The binder covers a patch of strands and loops on the secretion system C-terminal sorting domain-containing protein from Flavobacteriaceae. Valine, leucine and phenylalanine side chains give this surface a hydrophobic middle, with lysines and arginines around it.

Target sequence: MLVLNALQDDNLEFTISPNPASTKLNIRLPKGLQNAQVSIFDVLGKKVYSQELNSLTASIDVSKWNSGVYLVKVSTDNFKQTRRFVKQ

Starting design, a 93-residue minibinder: GLLEIIERTRRAMRKLAKRMGDPNLEEVMNFVIDDIKRKASSEKDYLKAVAPLFSMYRDFLLEYRKDYANYPDEYNELLSLIMEFLREYEKSQ

Backbone model:
């Protein structure tokens, strides 16, 4: 019986912090994700960030972004989630 | 009422996004409004959270108005609905 499935299923959501943020947006991916595409859009749907992540965490410098609401999308072949981010 | 203006605004955004072939434009508004609705504990809290979102849409649409020059009817309808919401919300305060 595989104990690995129980250990790998303890968090199925990505998180962002802080939210709201002034300078840094930290992204934490669920354990086990590989090659996740992170795309961030402003309220008009303009893409302001796009990177493929090979680790479970990233820190994005948002200090120069306009204040406002953004959509943070994380996707792989088997994972797609979206979060609202507020830049102060 | 204010809830009806929000729904008319979402429909106007869909119309503009479809004309422009830009599904991200509609997707962002719909996701953010749905997320606010899910997290609000009451209609009053929902409307209170939508107001700053709509204020930002007004400001961004005005800043980037030249990007919509080929879609004046859809752009003006969307902007008009956003401004109508903001005026009516302010009156309700």
């Amino acid at each position: 019986m595989l104990v690995l499935n129980a250990l790998q299923d303890d968090n199925l959501e990505f998180t962002i912090s802080p939210n709201p943020a002034s300078t840094k947006l930290n992204i934490r991916l669920p354990k086990g994700l590989q090659n996740a595409q992170v795309s961030i859009f402003d309220v008009l749907g303009k893409k302001v960030y796009s990177q493929e992540l090979n680790s479970l965490t990233a820190s994005i410098d948002v200090s120069k972004w306009n204040s406002g609401v953004y959509l943070v999308k994380v996707s792989t072949d088997n994972f797609k989630q979206t979060r609202r981010f507020v830049k102060q | 009422g204010l809830l009806e203006i929000i729904e008319r605004t979402r429909r106007a955004m869909r119309k503009l996004a479809k004309r422009m072939g830009d599904p991200n434009l509609e997707e962002v508004m719909n996701f953010v409004i749905d997320d606010i609705k899910r997290k609000a504990s009451s209609e009053k809290d929902y409307l209170k959270a939508v107001a700053p979102l709509f204020s930002m849409y007004r400001d961004f649409l005005l800043e980037y108005r030249k990007d919509y020059a080929n879609y004046p009817d859809e752009y003006n309808e969307l902007l008009s609905l956003i401004m109508e919401f903001l005026r009516e919300y302010e009156k309700s305060q």

The binder's second helix lies against the target strands carrying F41, V69, L71 and R84, while its third helix covers V69 and the loop containing V43, L44 and K46. All structures and binding outcomes here are computed predictions, not measurements. Each design is compared with the working design, the highest-ranked sequence up to that point.

If M56→Q is introduced, the predicted verdict for binding is a large improvement. The methionine, on the third helix, rests against target V43, G68 and V69. Glutamine keeps these contacts and adds a hydrogen bond to the V69 backbone, while binder F60 picks up target N66. The likely advantage is a side chain long enough to pack that also ends in a polar group. The substitution is carried forward.

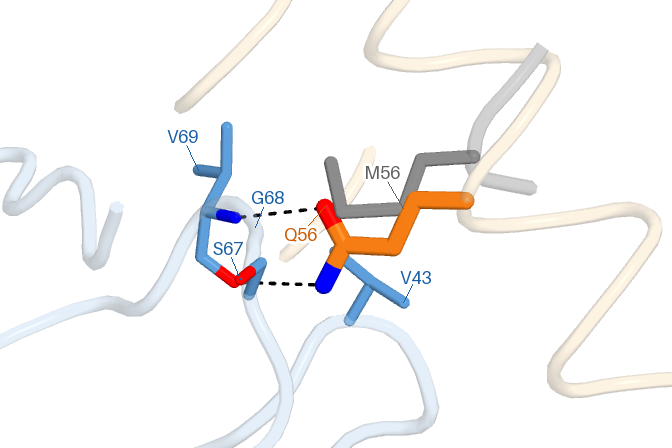
M56→Q beside target V43, G68 and V69, with the old side chain gray, the new one orange and target residues blue. In every panel, a dashed line is a polar contact in that particular model; the description keeps to bonds found in a majority of the models.

On this prediction, L25→R would make binding weaker. This second-helix residue trades packing against target L44 for a hydrogen bond to its backbone, and the salt bridge from binder E27 to target K73 disappears. The polar bond apparently does not repay the loss of contact between the leucines, and L25 stays.

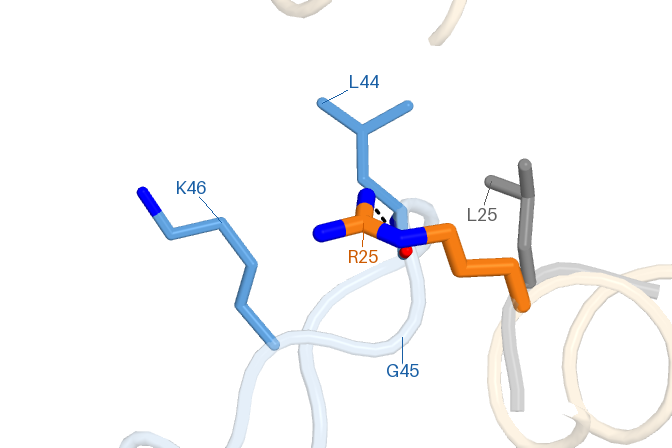
L25→R beside target L44, G45 and K46.

The takeaway for Y57→V is that modeled binding deteriorates. From the third helix, tyrosine touches target V43 and L44 and hydrogen-bonds to the V43 backbone. Valine, shorter and without a hydroxyl, retains only the packing against V43, which plausibly explains the decline.

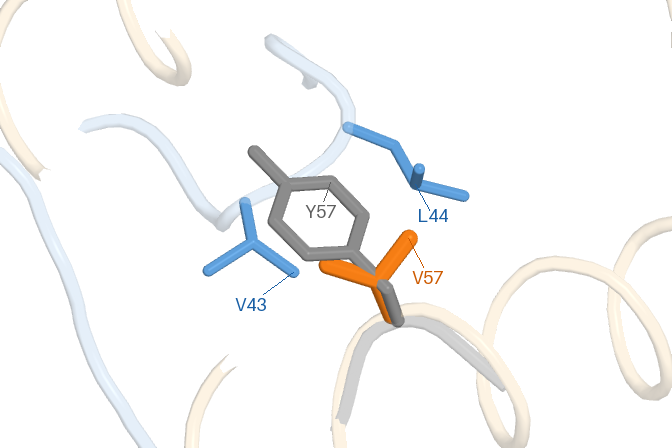
Y57→V with target V43 and L44.

The predicted affinity conferred by I36→N trails that of the working design by a wide margin. Isoleucine on the second helix lies against target R84, whereas asparagine hydrogen-bonds to it. Nonpolar contact with the arginine's long stem may matter more, or asparagine may support the helix poorly, but the contacts alone do not explain so large a loss.

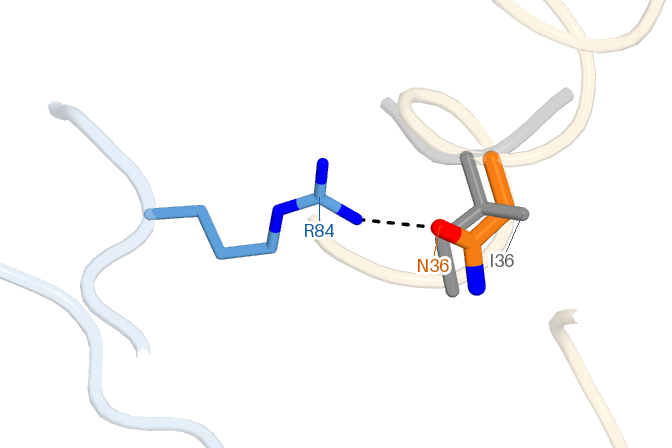
I36→N with target R84.

V28→H + Q56→S yields a binder expected to grip the target far less firmly than the working design. Histidine on the second helix keeps target L71, exchanges V43 for F41 and hydrogen-bonds to K73, which loses its salt bridge with binder E27. Serine preserves the bond to the target V69 backbone but no longer reaches V43, and binder Y57 loses its own bond to V43. This retreat from V43 may be the cause, though the two substitutions cannot be judged separately.

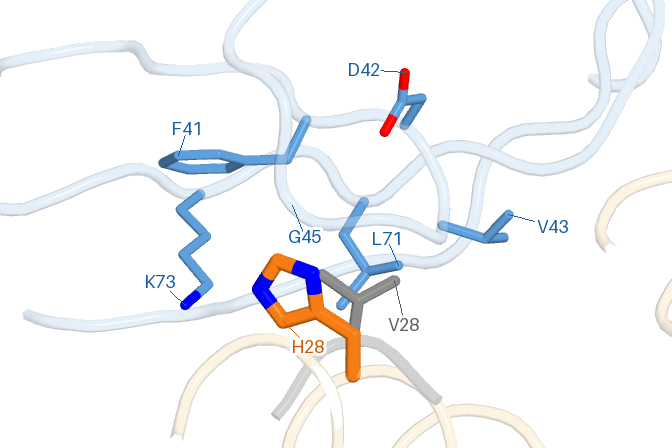
V28→H among target F41, V43, L71 and K73.

With Q56→F, the computed verdict for binding is impairment. The binder settles in a different orientation, with the ring against target F41, V43 and L71. Phenylalanine cannot make glutamine's hydrogen bond to the V69 backbone, and its bulk may fit the original site poorly. Q56 is retained.

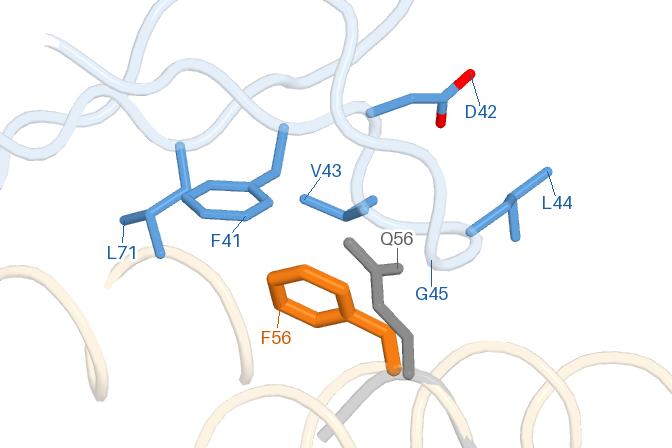
Q56→F near target F41, V43 and L71, with the old binder laid onto the new pose.

According to the prediction, D22→F would make binding stronger. The aspartate, in a binder loop, only grazes target L44, while phenylalanine lies against G45. Binder N24 gains a hydrogen bond to the G45 backbone, although the salt bridge between binder E27 and target K73 is lost. Glycine leaves its backbone accessible, which probably suits a flat ring. F22 joins Q56 in the working design.

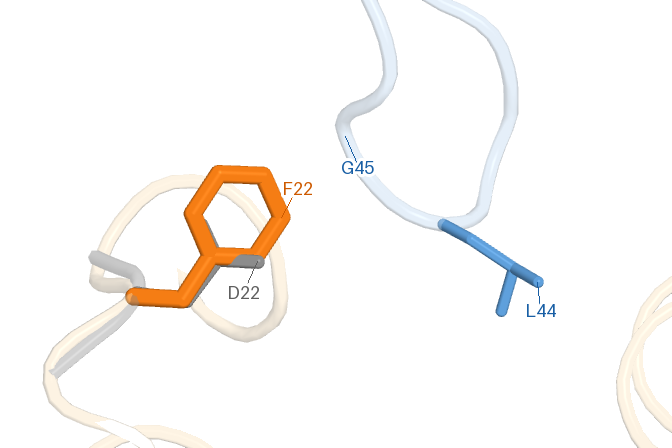
D22→F beside target L44 and G45.

For I36→Y, the takeaway is that predicted binding deteriorates. Isoleucine now makes only marginal contact with target R84, and tyrosine packs against it more fully, so the contacts do not account for the loss. Together with the asparagine result, this suggests that isoleucine may serve the binder's own packing.

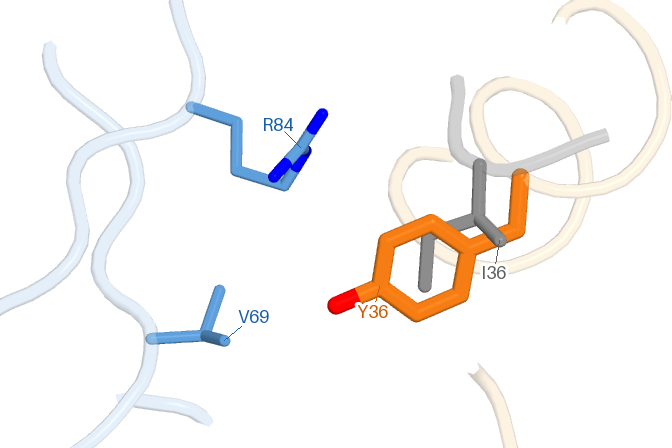
I36→Y with target V69 and R84.

The modeled affinity conferred by F31→W + F60→A exceeds that of the working design. On the second helix, tryptophan keeps target L71 and T82 and extends to R83 and R84. On the third, alanine gives up target D42, V43 and N66, keeping only L44. A broad indole ring is a plausible partner for arginines, and the smaller residue may ease crowding, but neither substitution is tested alone. Both are carried forward.

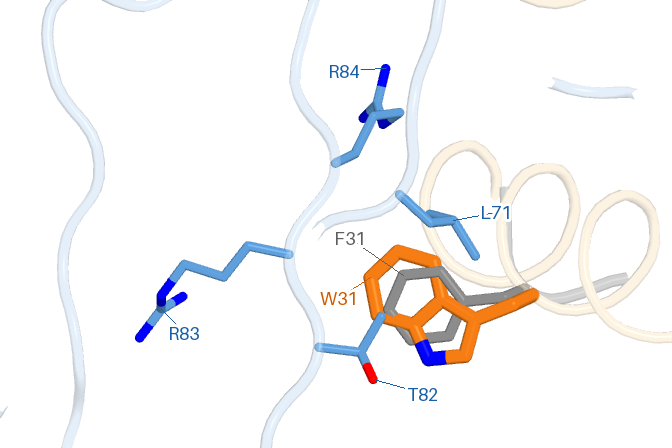
F31→W against target L71, T82, R83 and R84.

L61→F yields a binder predicted to hold the target about as firmly as the working design does. Either side chain reaches from the third helix to target L44, and the ring finds no further partner. Leucine seems to supply enough hydrophobic surface, and it remains.

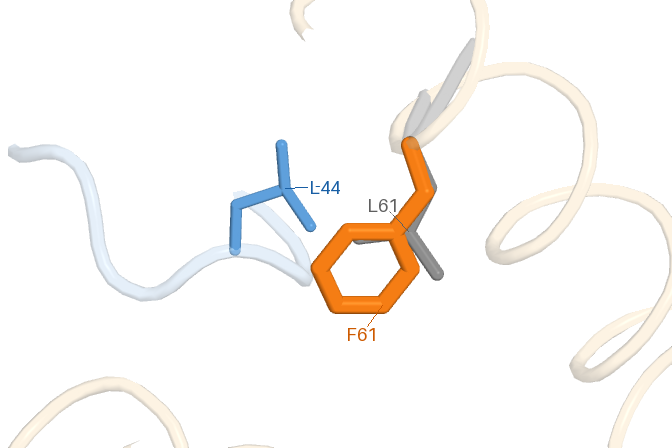
L61→F with target L44.

If D35→L is introduced, the expected verdict for binding is impairment. The second-helix aspartate forms a salt bridge with target R84, which leucine replaces with nonpolar contact. Binder K39 no longer sits near the like charge of R84, but binder L53 also loses target V69. Charge pairing appears to be worth more here than packing.

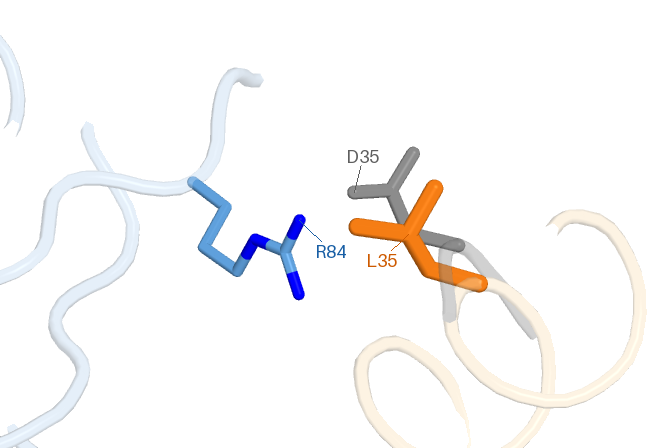
D35→L with target R84.

On this prediction, Y64→N would leave binding much the same. Tyrosine on the third helix leans on target L44 and K46; asparagine still touches L44 and hydrogen-bonds to K46. One kind of contact may compensate for the other, and the working design keeps Y64.

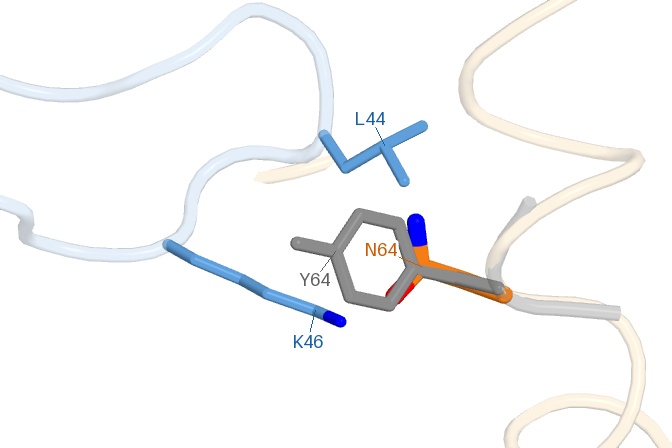
Y64→N beside target L44 and K46.

The takeaway for V28→F + V32→W is that computed binding deteriorates sharply. The two second-helix valines together cover target V43, V69 and L71. Phenylalanine leaves V43 for F41 and G45, while tryptophan adds Y70 and R84. Meanwhile binder N24 loses its hold on target G45, and binder W31 loses R83. The rings probably wedge the helix out of its close fit, though either could be chiefly responsible.

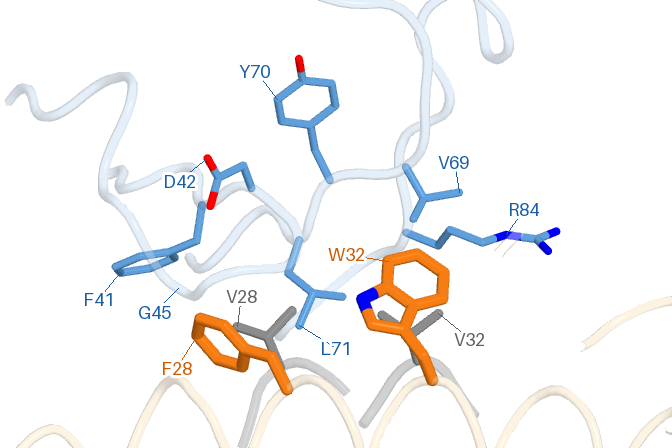
V28→F + V32→W among target F41, G45, V69, Y70, L71 and R84.

The predicted affinity conferred by Q56→M falls below that of the working design. The restored methionine touches target G68 and V69 but lacks both the V43 contact and the hydrogen bond to the V69 backbone. This reversal supports the inference that glutamine's combination of reach and polarity matters.

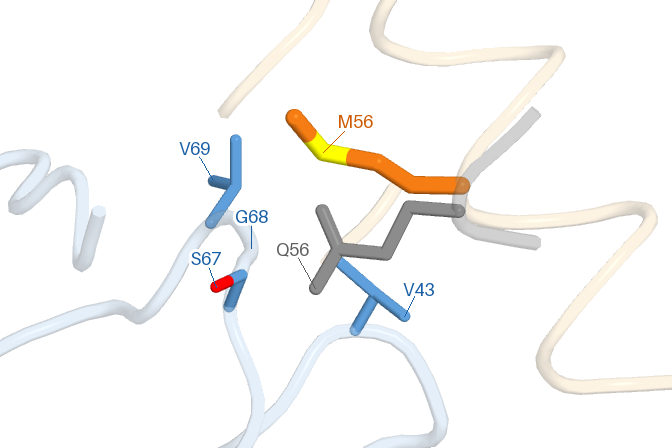
Q56→M beside target V43, G68 and V69.

D67→Y gives a binder whose modeled grip is about as firm as that of the working design. This third-helix aspartate pairs with target K46 in the starting design but now scarcely reaches it, and tyrosine makes no lasting contact with the target. Little seems to be at stake, and D67 stays.

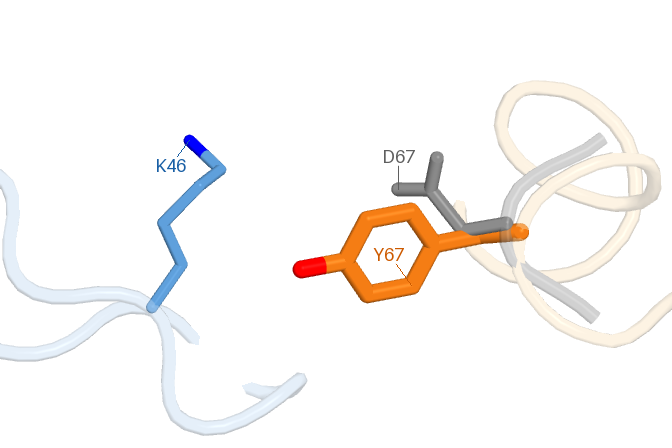
D67→Y with target K46.

With V32→I, the predicted verdict for binding is essentially no change. Isoleucine meets the same target residues, V69 and L71. Elsewhere, binder V28 gains target G45 and binder L53 loses V69. The site apparently tolerates an extra carbon without rewarding it, so valine is kept.

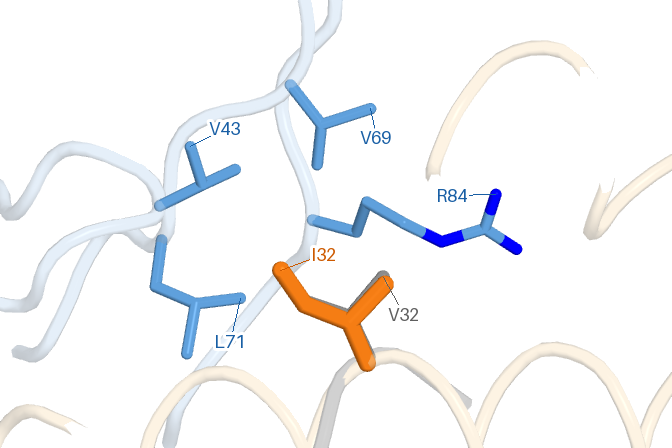
V32→I among target V43, V69, L71 and R84.

By this prediction, Q56→S + A60→L would make binding weaker. Serine still bonds to the target V69 backbone but packs only against G68, while leucine adds target D42 to the L44 contact. Binder F22 and N24 both lose their hold on target G45. Either substitution may be responsible, but keeping the backbone bond at position 56 is evidently not sufficient.

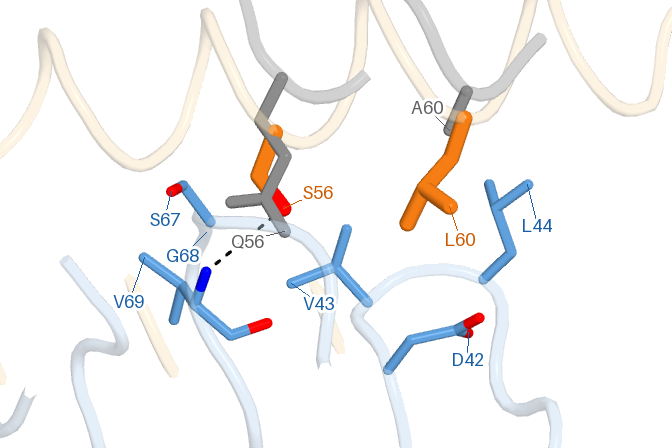
Q56→S + A60→L near target D42, V43, L44, G68 and V69.

The best design overall carries D22→F + F31→W + M56→Q + F60→A and ranks far above the start in predicted binding, with a confidently modeled interface.

Final sequence: GLLEIIERTRRAMRKLAKRMGFPNLEEVMNWVIDDIKRKASSEKDYLKAVAPLFSQYRDALLEYRKDYANYPDEYNELLSLIMEFLREYEKSQ

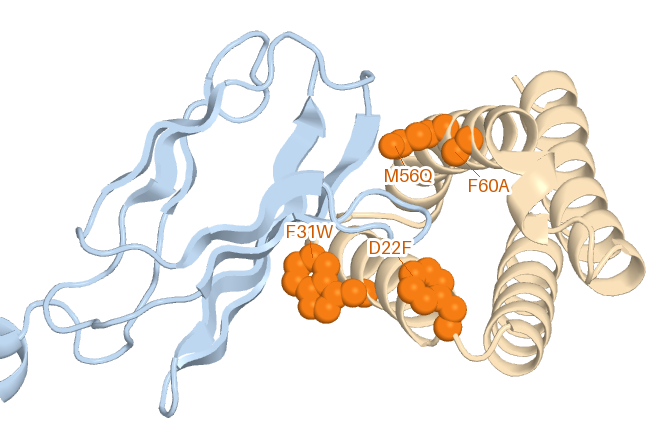
The whole final complex, with the target pale blue, the binder pale orange and the side chains that differ from the start as orange spheres.

The predictions favor a binder that covers target V43, L44, V69 and L71 with closely fitting aliphatic side chains: leucine at binder position 25, valine at 28, and valine or isoleucine at 32. Around these, they favor residues that pack while hydrogen-bonding to the target backbone, as binder Q56 does with V69, Y57 with V43 and N24 with G45. Binder position 22 does well with phenylalanine against target G45, position 35 with aspartate opposite target R84, and position 36 with isoleucine. Tryptophan at 31 and alanine at 60 are supported only as a pair, while positions 61, 64 and 67 tolerate the alternatives tried. The changes to avoid, on these predictions, are paired large rings at 28 and 32, arginine at 25, asparagine or tyrosine at 36, loss of the charge at 35, and side chains at 56 or 57 that give up reach or the backbone hydrogen bond.